# Mutating a minibinder against a DUF5615 protein

The target is a bacterial DUF5615 domain-containing protein.

Target sequence: MTPPKLYLDEDVDPLLAKVLRDRGYDVIAIHEIGQKSLRDREQLEFAINHGRAFLTHNVKHFVQLAQEYVTFQRPHFGIIVSNHLVFKELLRRTLRLLHQQSAENLRNQLIWLHNYK

Starting binder sequence: SFFELALAEAKKLFSPKTRKIFKKYFEKNKGKSEKEFEKKSSASELMEVVNKFIKEFLNEMADNAEEIFAEEDQ

Backbone model:
Amino acid sequence: MTPPKLYLDEDVDPLLAKVLRDRGYDVIAIHEIGQKSLRDREQLEFAINHGRAFLTHNVKHFVQLAQEYVTFQRPHFGIIVSNHLVFKELLRRTLRLLHQQSAENLRNQLIWLHNYK
Amino acid sequence: SFFELALAEAKKLFSPKTRKIFKKYFEKNKGKSEKEFEKKSSASELMEVVNKFIKEFLNEMADNAEEIFAEEDQ
């Protein structure tokens, strides 16, 4: 079972990437690379080009993109959405997701962190 | 049937956990869309009804996820 690789959207606390990496997971935050703002689609495409599932708090826009990608048969490595959470809960849910799911299970799926409370 | 096409599209998009929520939403909210589906005949028109229904589900999830997931946990 291959663990998912994660790419954290700008609106996700970058401390999550550091803590998850300390736990041995492969996680990159946009705060740690290129500082130019990307539009929603461009950020998702960056994650896809790097083989990464995309974690964001911008639920509304990315659920719409997820449906669009199904319609146009554009593959991705997973789109993970969550409302803003206190850091401890964000970490807890994300750890549960990474423990329970393979990269293969996340392919082309829209995932709510709410399912991992 | 409307359910079968909606579920087939949901399987392309949602994990098993979210599919359970979608199925509950479908039973509660299918009425109007099911009537629209019954009036259509072309594959294109049938899928338009299905995709519109899924879009409505996604909007509801985006606006009310915490309440919806709390109901599932009961």

Every structure described here, and every gain, loss or lack of change, is estimated by computation rather than measured.

Trial 1. With the starting binder as the template, what does F69->Q do in its third helix? Prediction: The mutation is harmful. The phenylalanine ring lies against target W112, H114 and N115, whereas glutamine keeps only H114. This patch probably prefers a broad, nonpolar face to a flexible amide.

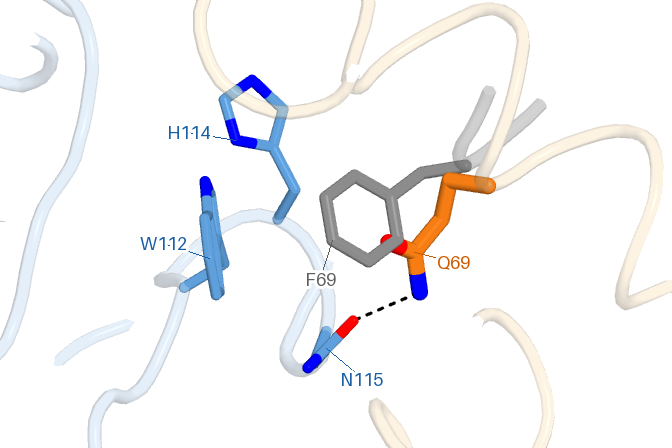
F69->Q beside target W112, H114 and N115, with the old side chain in gray, the new one in orange and target residues in blue. Dashes in these pictures mark polar contacts in a single prediction; the text counts only contacts that most of the models share.

Trial 2. How does F14->H fare in the loop after the binder's first helix? Prediction: The calculation strongly disfavors it. Histidine still rests on target W112 and adds a hydrogen bond to it, while binder D73 gains a salt bridge to target K117. However, binder T18 and L58 lose W112, and S15 loses its backbone hydrogen bond to target Q109. The more polar ring may unsettle its neighbors.

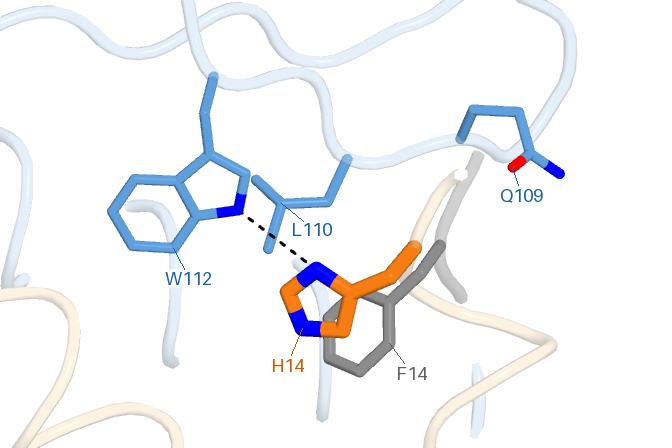
F14->H with target Q109, L110 and W112.

Trial 3. What about F14->N at the same position? Prediction: It is harmful, though less so than histidine. Asparagine trades packing on target W112 for a hydrogen bond. Binder A65 gains contact with W112, but T18 and L58 lose it, and T18 no longer bonds to target N115. Both results suggest that a hydrogen bond is a poor substitute for nonpolar bulk here.

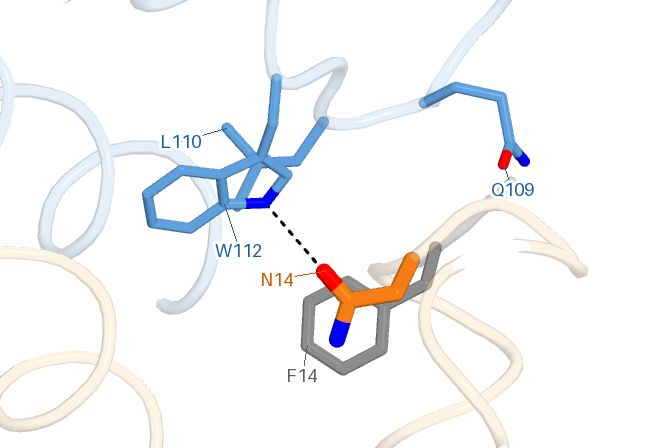
F14->N with target Q109, L110 and W112.

Trial 4. What follows from L58->M in the binder's third helix? Prediction: The mutation is very harmful. Leucine touches target V63, Q67 and W112; methionine gives up W112, while binder F14 picks up target L110. Leucine's branched shape may fit better, since both side chains are hydrophobic.

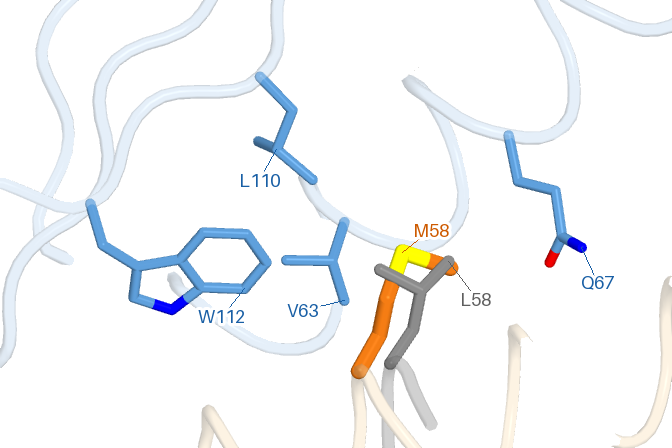
L58->M with target V63, Q67, L110 and W112.

Trial 5. How do L13->Q, F14->L and E66->S work together? Prediction: The combination is strongly disfavored. In the template, binder L13 packs against target A66 and V70, F14 meets target W112, and binder E66 only grazes the target. The variant cannot be placed reliably, so its contacts are unknown and no single mutation can be blamed.

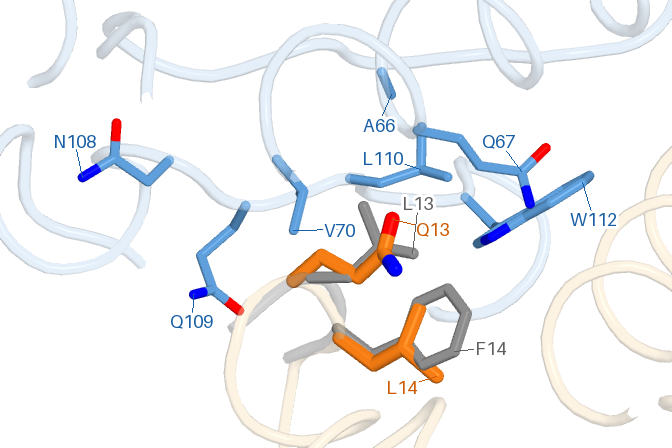
L13->Q and F14->L with target A66, V70, L110 and W112.

Trial 6. What happens with K12->I, F14->Q and K55->T? Prediction: Together they are very harmful. Binder position 12 moves from target V70 to L110, and position 14 from W112 to Q109, while position 55 stays marginal. The unchanged binder L13 loses target A66 and V70 and its backbone hydrogen bond with L110. That displacement may explain the cost, although its cause is not isolated.

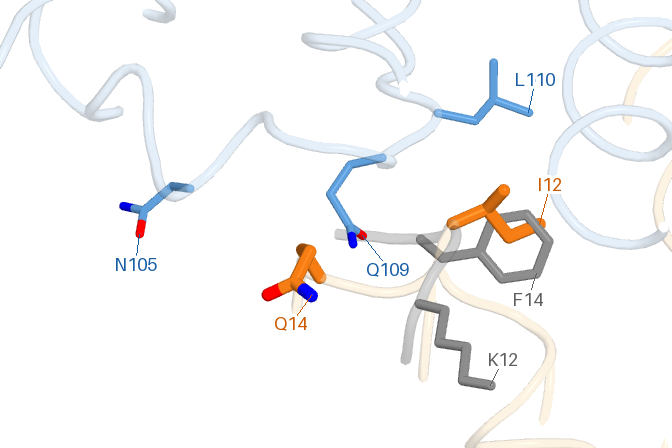
F14->Q and K12->I with target N105, Q109 and L110, the old binder overlaid on the new pose.

Trial 7. What does L13->M do in the binder's first helix? Prediction: It is helpful, and the variant becomes the template. Methionine keeps target V70 and the backbone bond with L110, and contacts Q67 in place of A66. The backbone bond to target Q109 passes from binder S15 to K12, and binder A65 gains target W112 as F14 and T18 lose it. A longer, flexible nonpolar chain may settle better against the target helix.

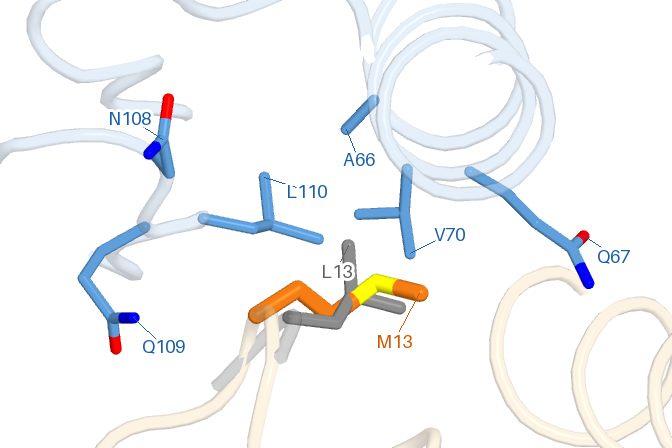
L13->M with target A66, Q67, V70 and L110.

Trial 8. On this template, what comes of K12->R, S15->D and L58->I? Prediction: The calculation strongly disfavors the set. Arginine gives up the lysine's packing on target V70 and its backbone bond to Q109. Aspartate takes over that bond and touches target I111, while isoleucine keeps target V63 and Q67. Binder M13 and F14 gain contacts, but A65 loses target W112 and H114. This mixed picture singles out no cause.

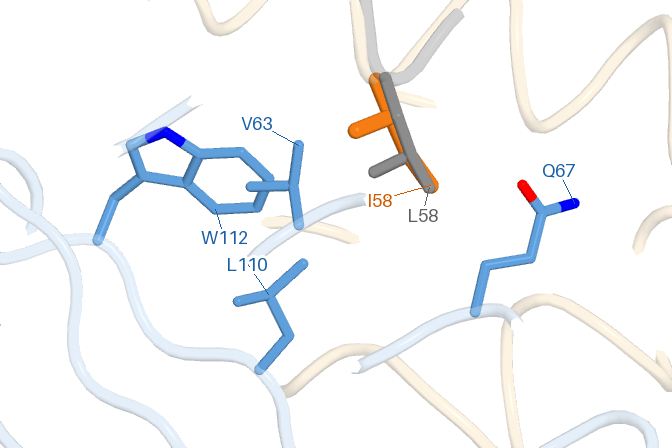
L58->I with target V63, Q67, L110 and W112.

Trial 9. Does K55->D matter, at a binder position that only brushes target Q67? Prediction: It is very harmful. Aspartate is just as peripheral, and the backbone bond to target Q109 merely returns from binder K12 to S15, while M13 gains some packing. The contacts do not explain the loss; charge reversal or aspartate's low helix propensity might.

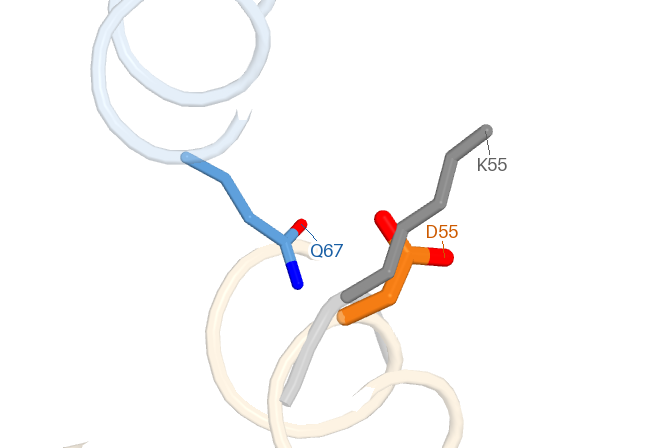
K55->D beside target Q67.

Trial 10. What is the effect of E9->L, S15->Q and N51->Q? Prediction: The trio is favored and is carried into the template. Binder position 9 still only skims target V70. Unlike the serine, Q15 makes a backbone bond to target Q109, lies against I111 and hydrogen-bonds to Y116. Binder Q51 keeps the backbone bond to target Q67 and adds hydrogen bonds to Q67 and T71. Glutamine's reach plausibly helps at both sites, but the credit cannot be divided.

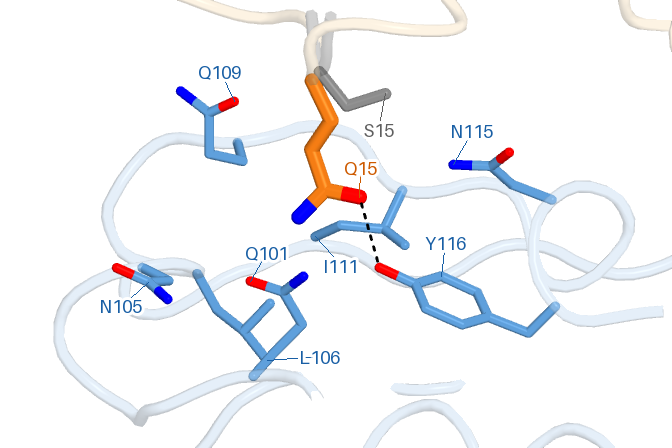
S15->Q with target Q109, I111 and Y116.

Trial 11. How does the binder respond to F14->A, Q15->I and L58->W? Prediction: The mutations are jointly very harmful, and no trustworthy pose emerges. They remove a ring, take away the amide that bonds to target Y116, and put a much larger residue where leucine meets target V63 and Q67. Any of these could contribute.

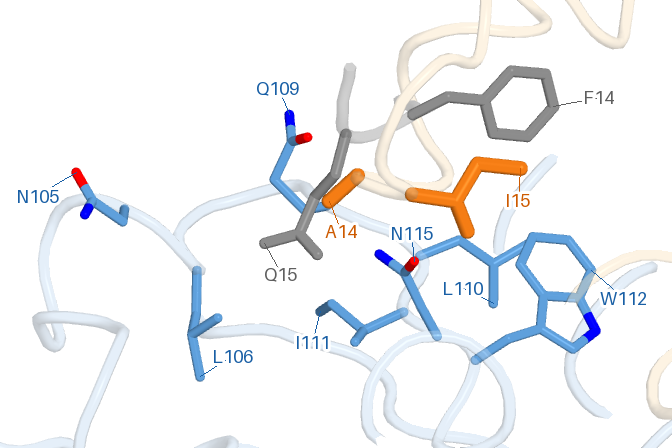
Q15->I and F14->A with target Q109, I111 and W112, the variant overlaid on the template's pose.

Trial 12. What does F69->D do? Prediction: It is strongly disfavored. Aspartate holds none of the ring's contacts with target W112, H114 and N115. Nearby, binder A65 and E66 lose target H114, and E66 loses its salt bridge to target R93, despite some new contacts elsewhere. As with glutamine, the likely problem is the missing aromatic surface.

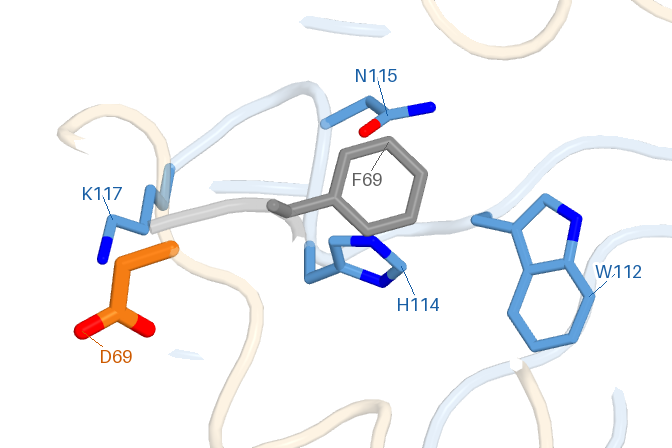
F69->D with target W112, H114, N115 and K117.

Trial 13. What results from Q15->F, A65->W and E66->D? Prediction: This combination is very harmful. Binder F15 spreads over target Q101, N105, L106, Q109 and I111 but cannot keep the hydrogen bond to Y116. Binder W65 adds target N83, while the shorter D66 loses the salt bridge to target R93 and most contact with H114. The wider packing may fail to repay the lost polar interactions.

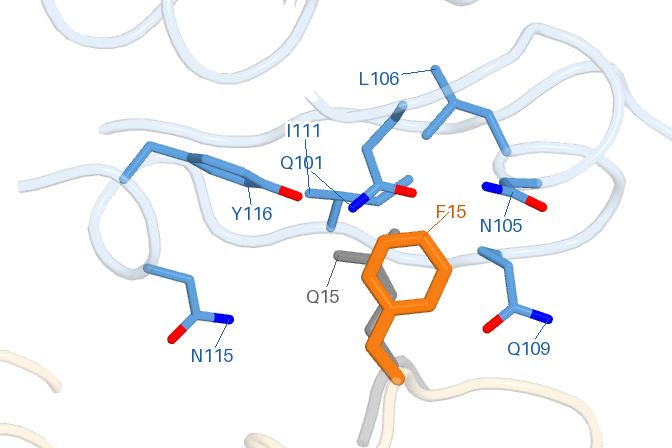
Q15->F with target Q101, L106, Q109, I111 and Y116.

Trial 14. What about E56->K in the binder's third helix? Prediction: It is harmless, with no clear gain, so the template stays. Neither side chain makes lasting contact with the target, which probably explains why this charge reversal is tolerated.

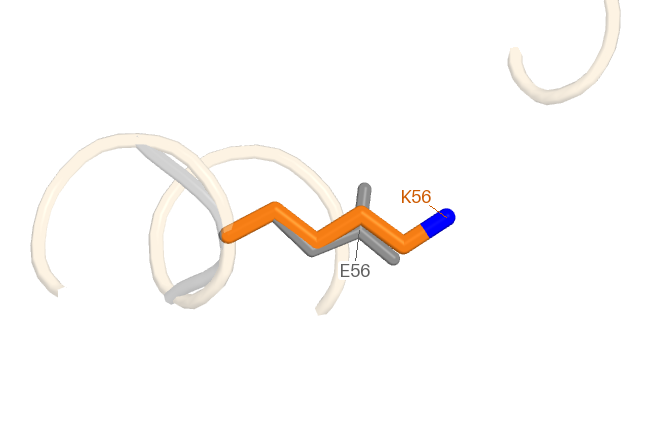
E56->K, with no target residue near enough to draw.

Trial 15. How do L46->Q, I54->M and A70->E fare along that helix? Prediction: They are helpful together and join the template. Binder position 46 stays off the interface, and M54 rests on target Q67 as isoleucine did. Binder E70 forms a salt bridge to target K117, which alanine could not. Elsewhere, binder L9 gains target V70 and M13 loses packing on L110. The charge pair is a plausible contributor, though it is not tested alone.

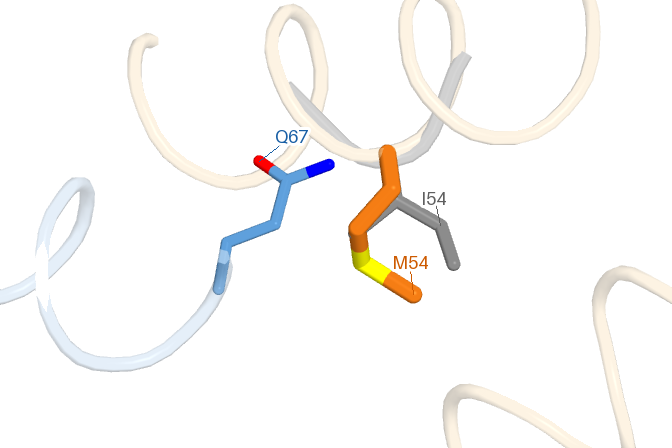
I54->M beside target Q67.

Trial 16. What does E34->Q do in the binder's second helix? Prediction: The effect is neutral, and the mutation is not kept. Both residues sit away from the target, so removing the charge presumably changes little.

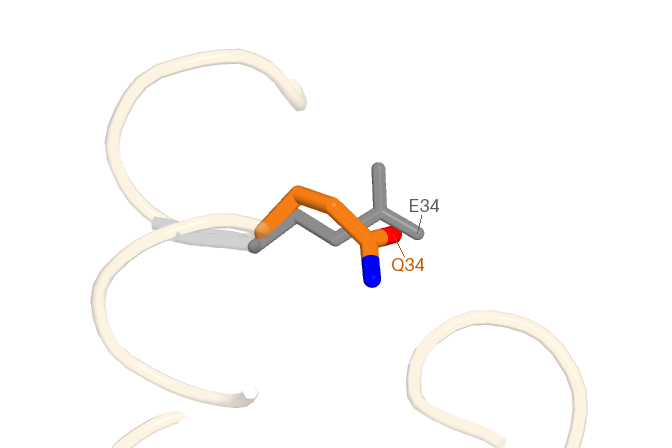
E34->Q, with no target residue within drawing range.

Trial 17. What follows from M13->F, D63->W and A65->L? Prediction: The calculation disfavors them. Binder F13 adds packing on target L110, and L65 adds target W112. Binder W63 touches target K60 but forfeits the aspartate's salt bridge to it. Binder E66 also loses target R93, and Q15 its backbone bond to target Q109. Once more, added bulk may not make up for lost charge pairs.

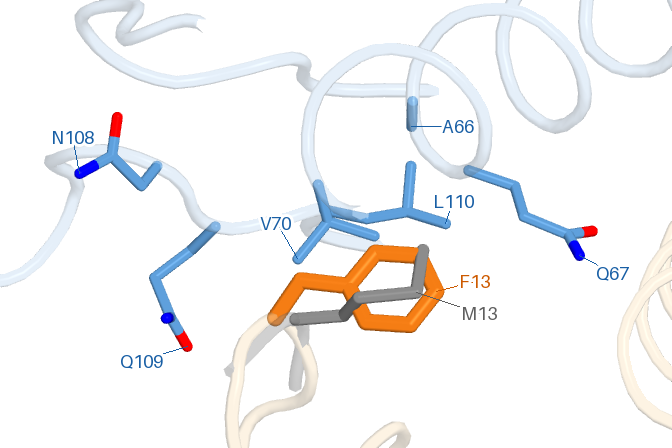
M13->F with target A66, Q67, V70 and L110.

The best design overall comes from trial 15 and carries E9->L, L13->M, S15->Q, L46->Q, N51->Q, I54->M and A70->E. The calculation strongly favors it over the start and models its interface with confidence.

Final binder sequence: SFFELALALAKKMFQPKTRKIFKKYFEKNKGKSEKEFEKKSSASEQMEVVQKFMKEFLNEMADNAEEIFEEEDQ

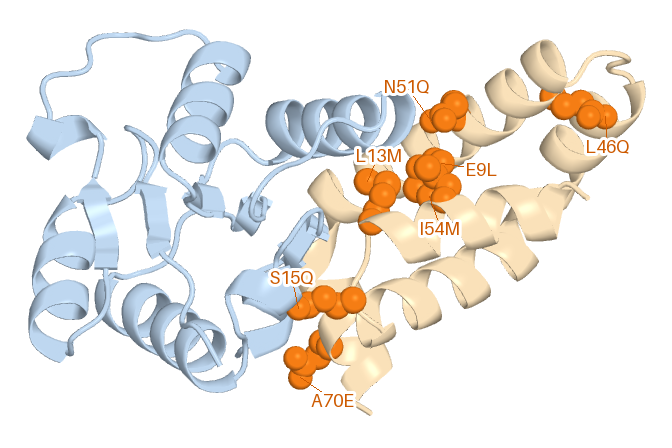
The final complex, with the target in pale blue, the binder in pale orange and side chains that differ from the start as orange spheres.

What does this target want from a binder? The predictions favor nonpolar cover for two areas. Around target W112 and H114, they favor phenylalanine at binder positions 14 and 69. Along the target helix bearing V63, Q67 and V70, they favor leucine at binder position 58 and methionine at 13, whose backbone also bonds to target L110.

Polar contacts complete the modelled interface. Binder Q15 reaches target Y116, Q51 reaches target Q67 and T71, and the binder's acidic D63, E66 and E70 pair with target K60, R93 and K117. These residues are supported only by combined mutations, so their individual worth is less certain.

The predictions argue against polar residues at binder positions 14 and 69, methionine at 58, aspartate at 55, and combinations that add bulk while giving up salt bridges. Binder positions 34 and 56, away from the target, tolerate the charge changes tried.